Editing a minibinder against a Pseudonocardia dienelactone hydrolase domain protein

Target sequence: MSDHGPGHHHAHGPANRGRVVHTTSAPLFVTGEDTAPEAVVVVHGEPGIDAGLEADIRTLAAGGRLVVVPYLYFRDGGPDYPQYDLAEAAFARLDPTDVDADVDGAVDHLTGRLGFDRSALRLAATGGGRPGAARAAHRLGLPDPLPLDRPHHADQTRTLR

Starting binder, 63 residues: SIEEIFKDIMKELKIIYKRFMREIKEYKSSGDLEVFIESMREFFEDLKEALKAFIEELKEALR

Backbone model:
């Protein structure tokens, strides 16, 4: 194990399965090393932060990135919605102002708490998260968001680099 | 507000719990005991960090 596989410090298990990090806004799902040279904020889509997204995030983090995903469903107490019709409805109910605040909170964690330069920061998105990621990229002067490939979503035409 | 801090921690704990229960379902299908033990360690670590942060926020609010 390259570090010491965590439980408490990711020391003993599979490499970096991710962790829930508290903020004064939405909690964050964080994967990778705080000392990584690059960071990505992912804006999740309709399913939320489900097992599939977590697997995609592990792959992205393995490339030397710290990956941060705000829990857009936290006001519902959920990480995810397993049934897609419920997920679609729940995502449609999200207030865009809350989405923007949650994404800004994730960016503030990276730049404010962890000291990442904006030049090392990217946005990424899946599904319905794309408009919020695009708004954040524009608002913050960051490059266009990367599309995140998911095995079970219709938009599987691009692989994140 | 103090009330919002309490509501928010309960929602965060619910997220941590739901994520843990999803991982236990995966252990039931895989049978990998090491994955189960590691999931328990991650759950308690996440819980500990959330409660520490909650206590700090509460102290700020009650000054």

The target was a dienelactone hydrolase domain-containing protein from an unclassified Pseudonocardia, possibly just one domain of it. The binder's first helix lay across a largely nonpolar patch (target V20, P27, Y71, F74 and P79), with target H22 toward one end and the acidic target residues D50, E54 and D80 toward the other. Its second helix met the target between R17 and H22.

All structures and binding outcomes here were computed, and none was measured. Each variant was made from the best design so far, the incumbent, and compared with it.

As a result of K11A+M40V, predicted affinity was lost. Binder K11 had rested against target F74 and R75, whereas alanine only grazed F74. Position 40 made no lasting contact in either form, so the shortened side chain at 11 was the likelier cause, though it was never tested alone.

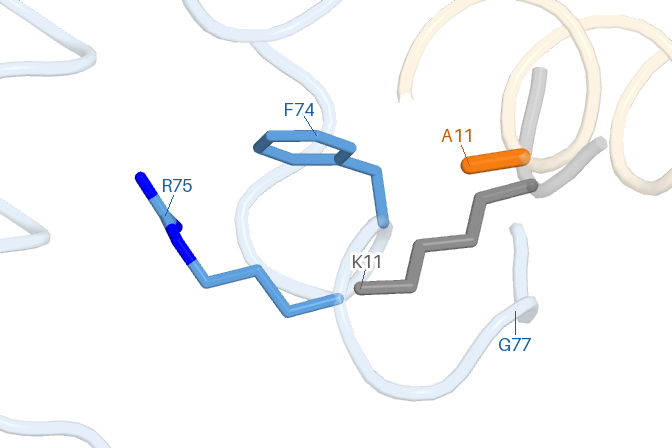
K11A beside target F74, R75 and G77, with the old side chain gray, the new one orange and the target's residues blue. The close-ups each come from a single predicted structure, whose polar contacts are dashed; some don't hold up in repeat predictions, and the text doesn't count them.

Introducing R22K brought a steep decline in predicted binding. Lysine kept the binder's salt bridges to target E54 and D80 and its hydrogen bond to the target I49 backbone, but no longer lay against target D50 and A51. Charge was apparently not enough: arginine's broad, flat tip probably fitted this spot better.

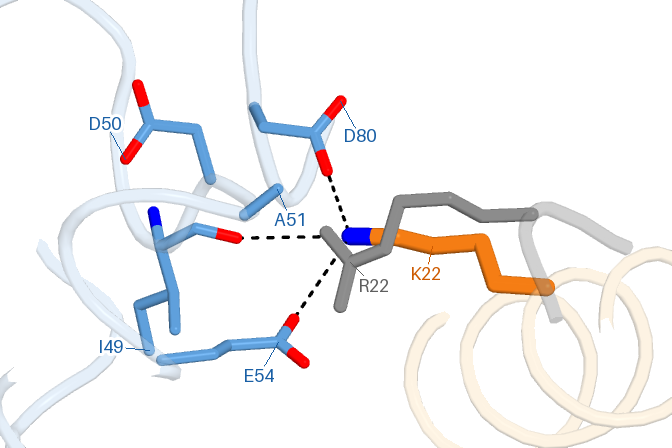
R22K with target I49, D50, A51, E54 and D80.

With D8E+R19Y, binding dropped sharply, per the model, and the binder could not be placed reliably. Binder D8 had only brushed target F74. Binder R19 had lain against target F29, bonded to the target R17 backbone and formed a salt bridge with target E54. Tyrosine cannot form that bridge, but neither edit could be blamed separately.

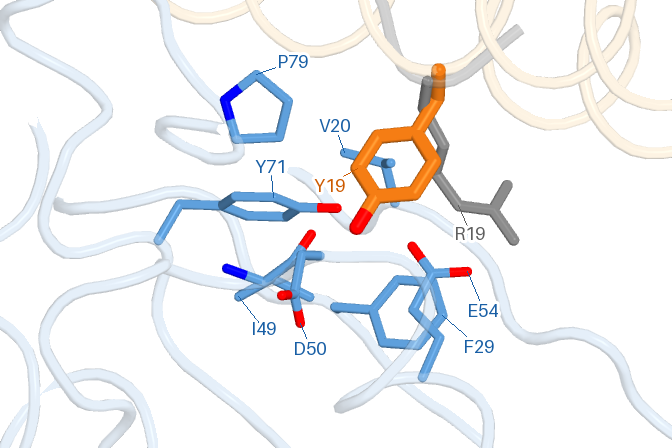
R19Y overlaid on the earlier design's pose, with target V20, F29, E54 and Y71.

As a result of R22N+E42Y, much predicted affinity was lost. Short, neutral asparagine held none of binder R22's contacts, and the binder shifted. Binder Y42 lay against target P14 and R17 but gave up the glutamate's salt bridge to the latter. Removing charge pairs on both helices plausibly loosened the complex.

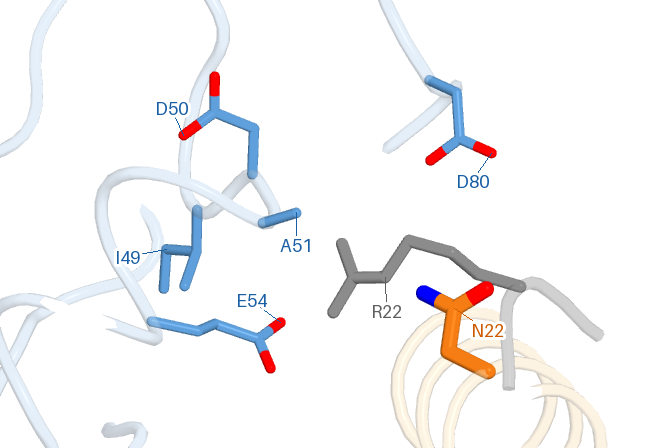
R22N with target I49, D50, A51, E54 and D80.

Introducing R19E+R41A gave a large decline in modelled binding, with no trustworthy placement. Binder R41 had made no persistent contact with the target. Suspicion therefore fell on position 19, where an acid replaced a partner of the acidic target E54.

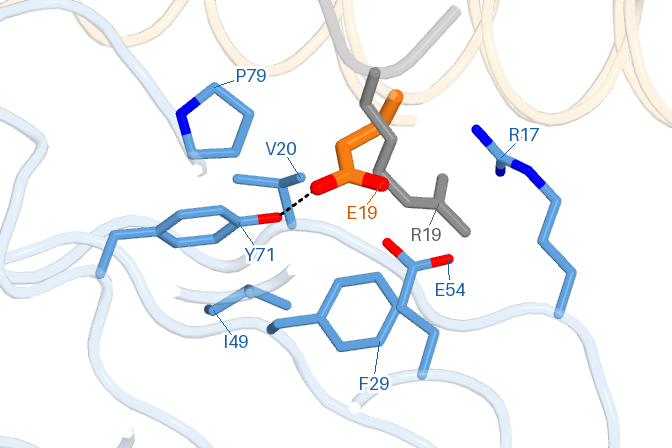
R19E with target R17, V20, F29 and E54.

With R19N, binding fell a long way, per the model. Asparagine bonded to the target G18 backbone and touched target V20, but the arginine's contacts with target R17, F29 and E54 vanished and the binder moved. In this design, the new contacts apparently could not replace the old. The starting sequence remained the incumbent.

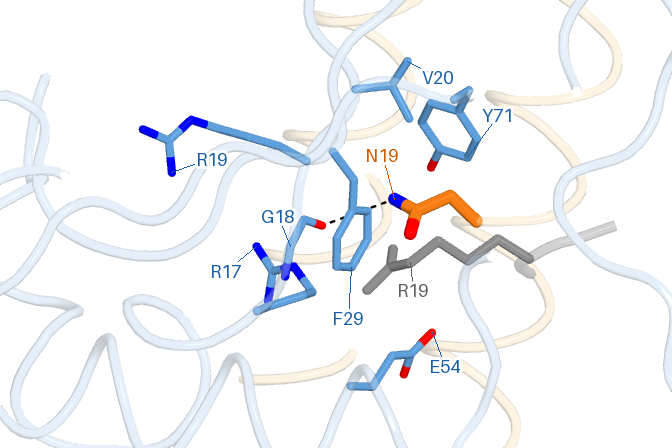
R19N with target R17, G18, V20, F29 and E54.

As a result of D8R, predicted affinity was gained. Where aspartate had hardly reached target F74, arginine rested against target F74 and T24 and hydrogen-bonded to the target T23 backbone. Binder K11 also picked up a bond to the target R75 backbone. A longer side chain able to donate hydrogen bonds seemed to recruit an underused edge of the site. D8R was carried into the new incumbent.

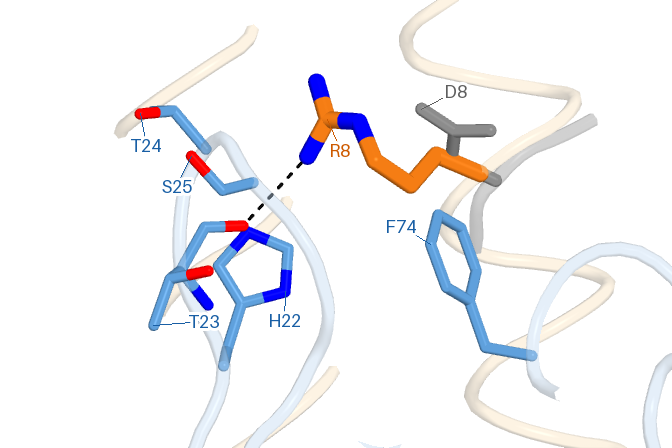
D8R with target H22, T23, T24, S25 and F74.

Introducing K18I produced a decline in predicted binding. Isoleucine sat against target P79 just as lysine had, and the small gains and losses elsewhere offered no clear explanation. A nearby nonpolar residue was no guarantee that a greasier side chain would help.

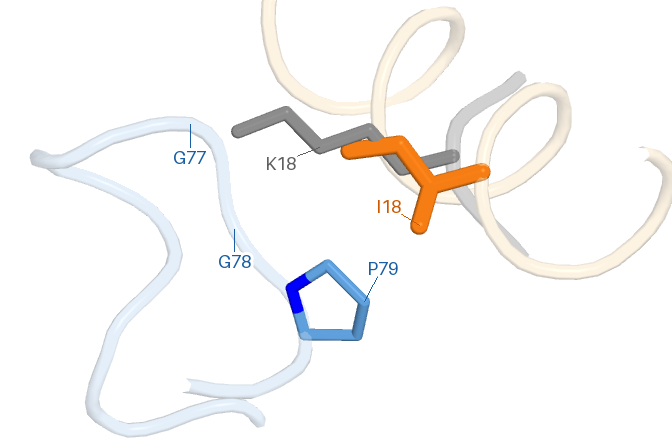
K18I with target G77, G78 and P79.

With E12T+E23Y, binding rose, per the model. Threonine kept the hydrogen bond to target H22 while leaving target P27, which binder I15 now touched along with target V20. Binder E23 had paired with target R17 but sat close to the like-charged target E54; tyrosine hydrogen-bonded to E54 instead. Closer nonpolar packing or relief of repulsion could each have contributed. Both edits joined D8R in the incumbent.

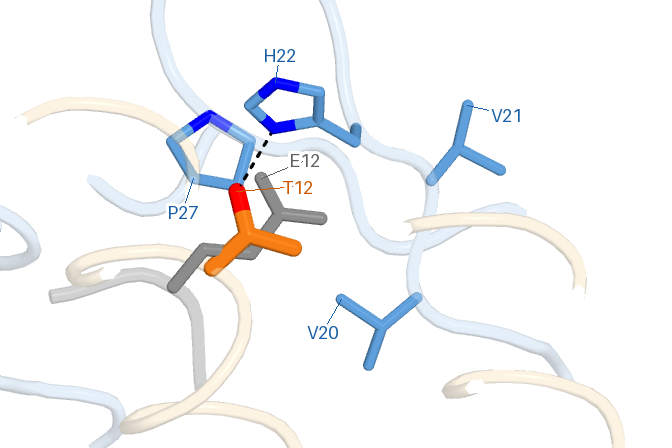
E12T with target V20, V21, H22 and P27.

As a result of R22F+A50L, predicted affinity was heavily reduced, and no dependable complex emerged. Phenylalanine could supply neither of binder R22's salt bridges, while leucine added bulk where binder A50 had just skimmed target H22. Either might have hurt, though the result matched the earlier losses at position 22.

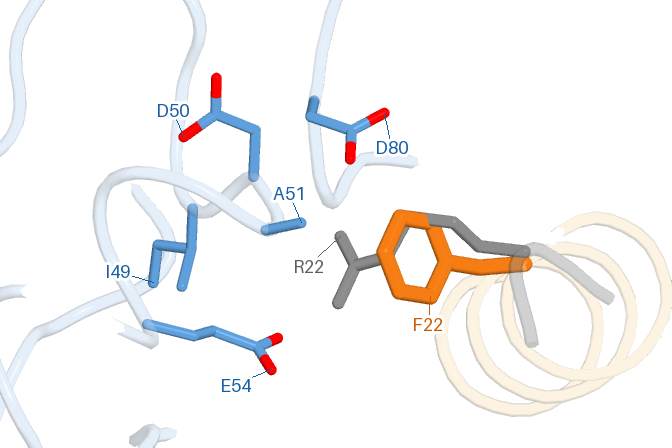
R22F overlaid on the earlier design's pose, with target I49, D50, A51, E54 and D80.

Introducing Y23D+V35Y gave no real shift in predicted binding. Aspartate traded the tyrosine's bond to target E54 for a salt bridge to target R17. Binder Y35 settled against target P14 and R17, the latter of which valine had only grazed, while binder R19 lost its bond to that arginine's backbone. The changes may have cancelled, and the incumbent stayed.

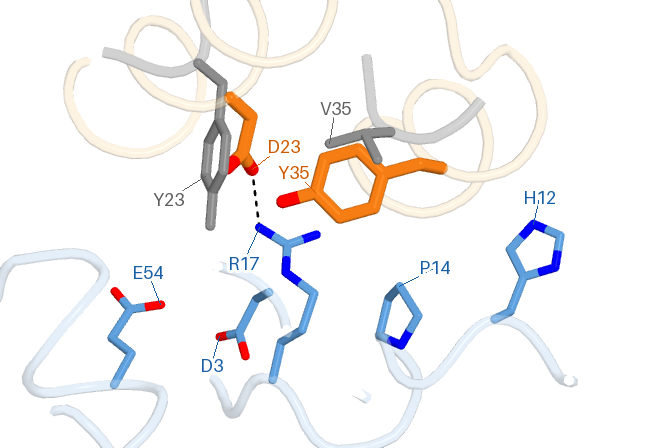
V35Y and Y23D with target H12, P14, R17 and E54.

With K18I+R19E, binding dropped steeply, per the model, and the binder changed position. Isoleucine touched target Y71 and P79 but lacked the bond that binder K18 now made to the target G77 backbone. Glutamate touched target V20, abandoning target R17, F29 and E54. K18I had already been unfavorable alone, and the charge reversal probably deepened the loss.

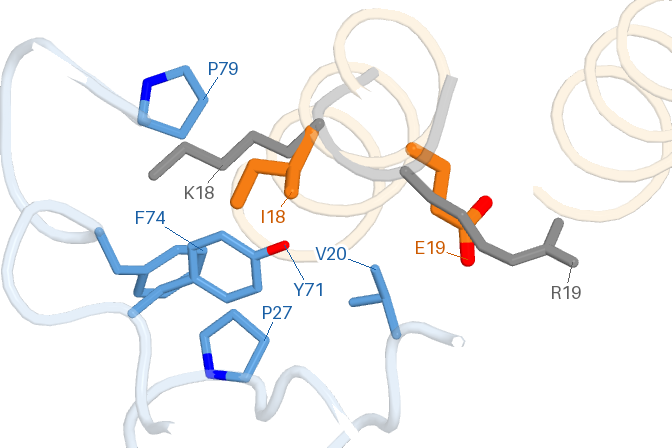
R19E and K18I with target V20, P27, Y71, F74 and P79, the old binder overlaid on the new pose.

As a result of D46Q+A53N, a great deal of predicted affinity was lost. Glutamine retained the contact with target R19 and the bond to the target V20 backbone, but less of the packing on V20. Asparagine bonded to the backbone of target H22, a residue alanine had simply rested against. Binder I15, R22 and E42 each lost a packing contact, suggesting a poorer overall fit.

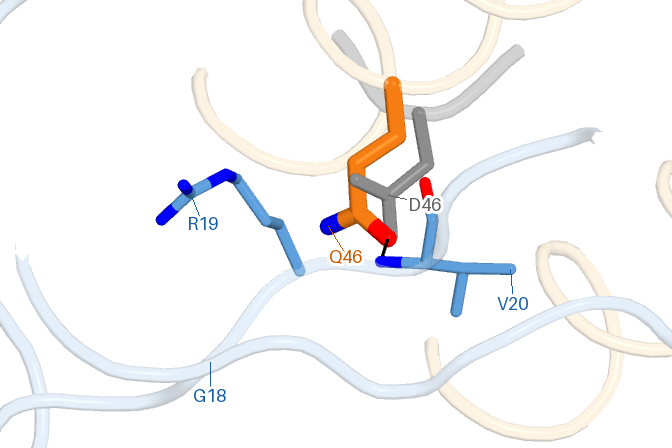
D46Q with target G18, R19 and V20.

Introducing I15L+D46Q left predicted binding about where it was. Leucine kept target V20, P27 and Y71 and exchanged target F74 for P79, so the patch seemed to accept either aliphatic shape. Binder Q46 behaved as before, which pointed to A53N as the previous variant's main problem, unless leucine was compensating here. Neither edit was kept.

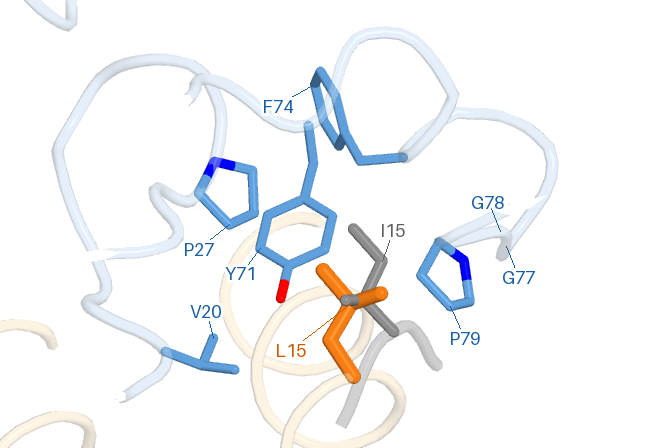
I15L with target V20, P27, Y71, F74 and P79.

With K11W+D46L, binding fell sharply, per the model. Tryptophan lay against target F74 and R75 without the lysine's bond to the R75 backbone. Leucine touched target R19 but lost both the packing and the backbone bond to target V20. Giving up two polar attachments for nonpolar bulk was a plausible cause, with each edit's share unknown.

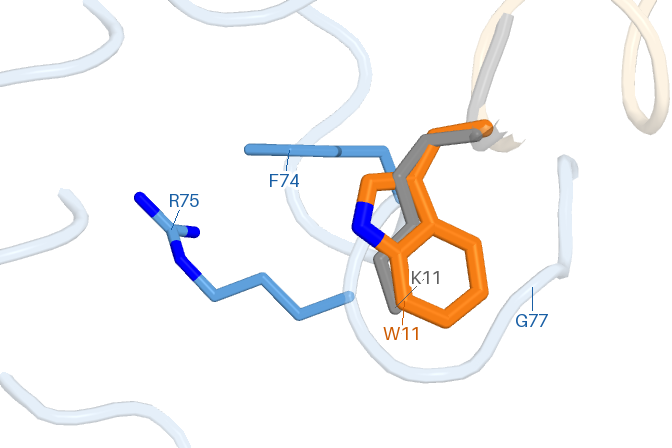
K11W with target F74, R75 and G77.

As a result of I9Y+R19T, predicted affinity was neither gained nor lost. Tyrosine rested on target H22 as isoleucine had, and binder R8 added a contact with target S25. Threonine only skimmed target E54 and P79, and the contacts did not explain why shedding the arginine's bonds cost so little. Help from I9Y or the previously accepted edits was possible. Binder R19 was thus replaceable in at least one setting, but the incumbent stood.

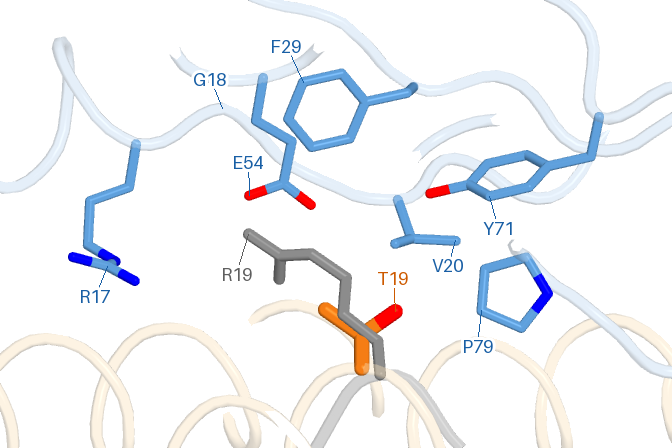
R19T with target R17, V20, F29, E54 and P79.

The best design overall was D8R+E12T+E23Y, with a confidently modelled interface and far better predicted binding than the start.

Final binder: SIEEIFKRIMKTLKIIYKRFMRYIKEYKSSGDLEVFIESMREFFEDLKEALKAFIEELKEALR

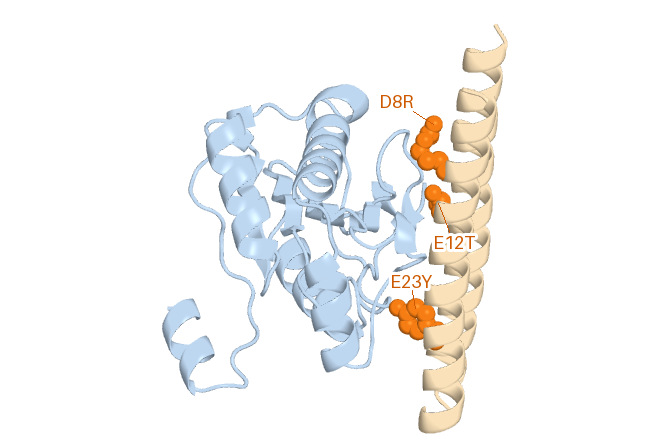
The whole final complex, with the target pale blue, the binder pale orange and the side chains that differ from the start as orange spheres.

The predictions favored a binder with a nonpolar center and polar attachments around it. At the center, isoleucine or leucine at binder position 15 covered target V20, P27 and Y71. At the acidic end, binder R22 paired with target E54 and D80, and every variant replacing it, even with lysine, fared much worse. Arginine was also the safest choice at binder 19: threonine was tolerated alongside I9Y, but variants with asparagine, tyrosine or glutamate were not.

Around the edges, the predictions favored long hydrogen-bond donors facing target backbone: binder R8 toward target T23, binder K11 toward target R75 and binder K18 toward target G77. Binder T12 and Y23 helped as a pair, though position 23 also accepted aspartate alongside V35Y. On the second helix, the better designs kept binder E42 against target R17, a polar aspartate or glutamine at binder 46 for the target V20 backbone, and small alanines at binder 50 and 53 near target H22. The changes to avoid, by these predictions, were removing binder R22, placing an acid at binder 19 and trading the polar edge residues for nonpolar ones.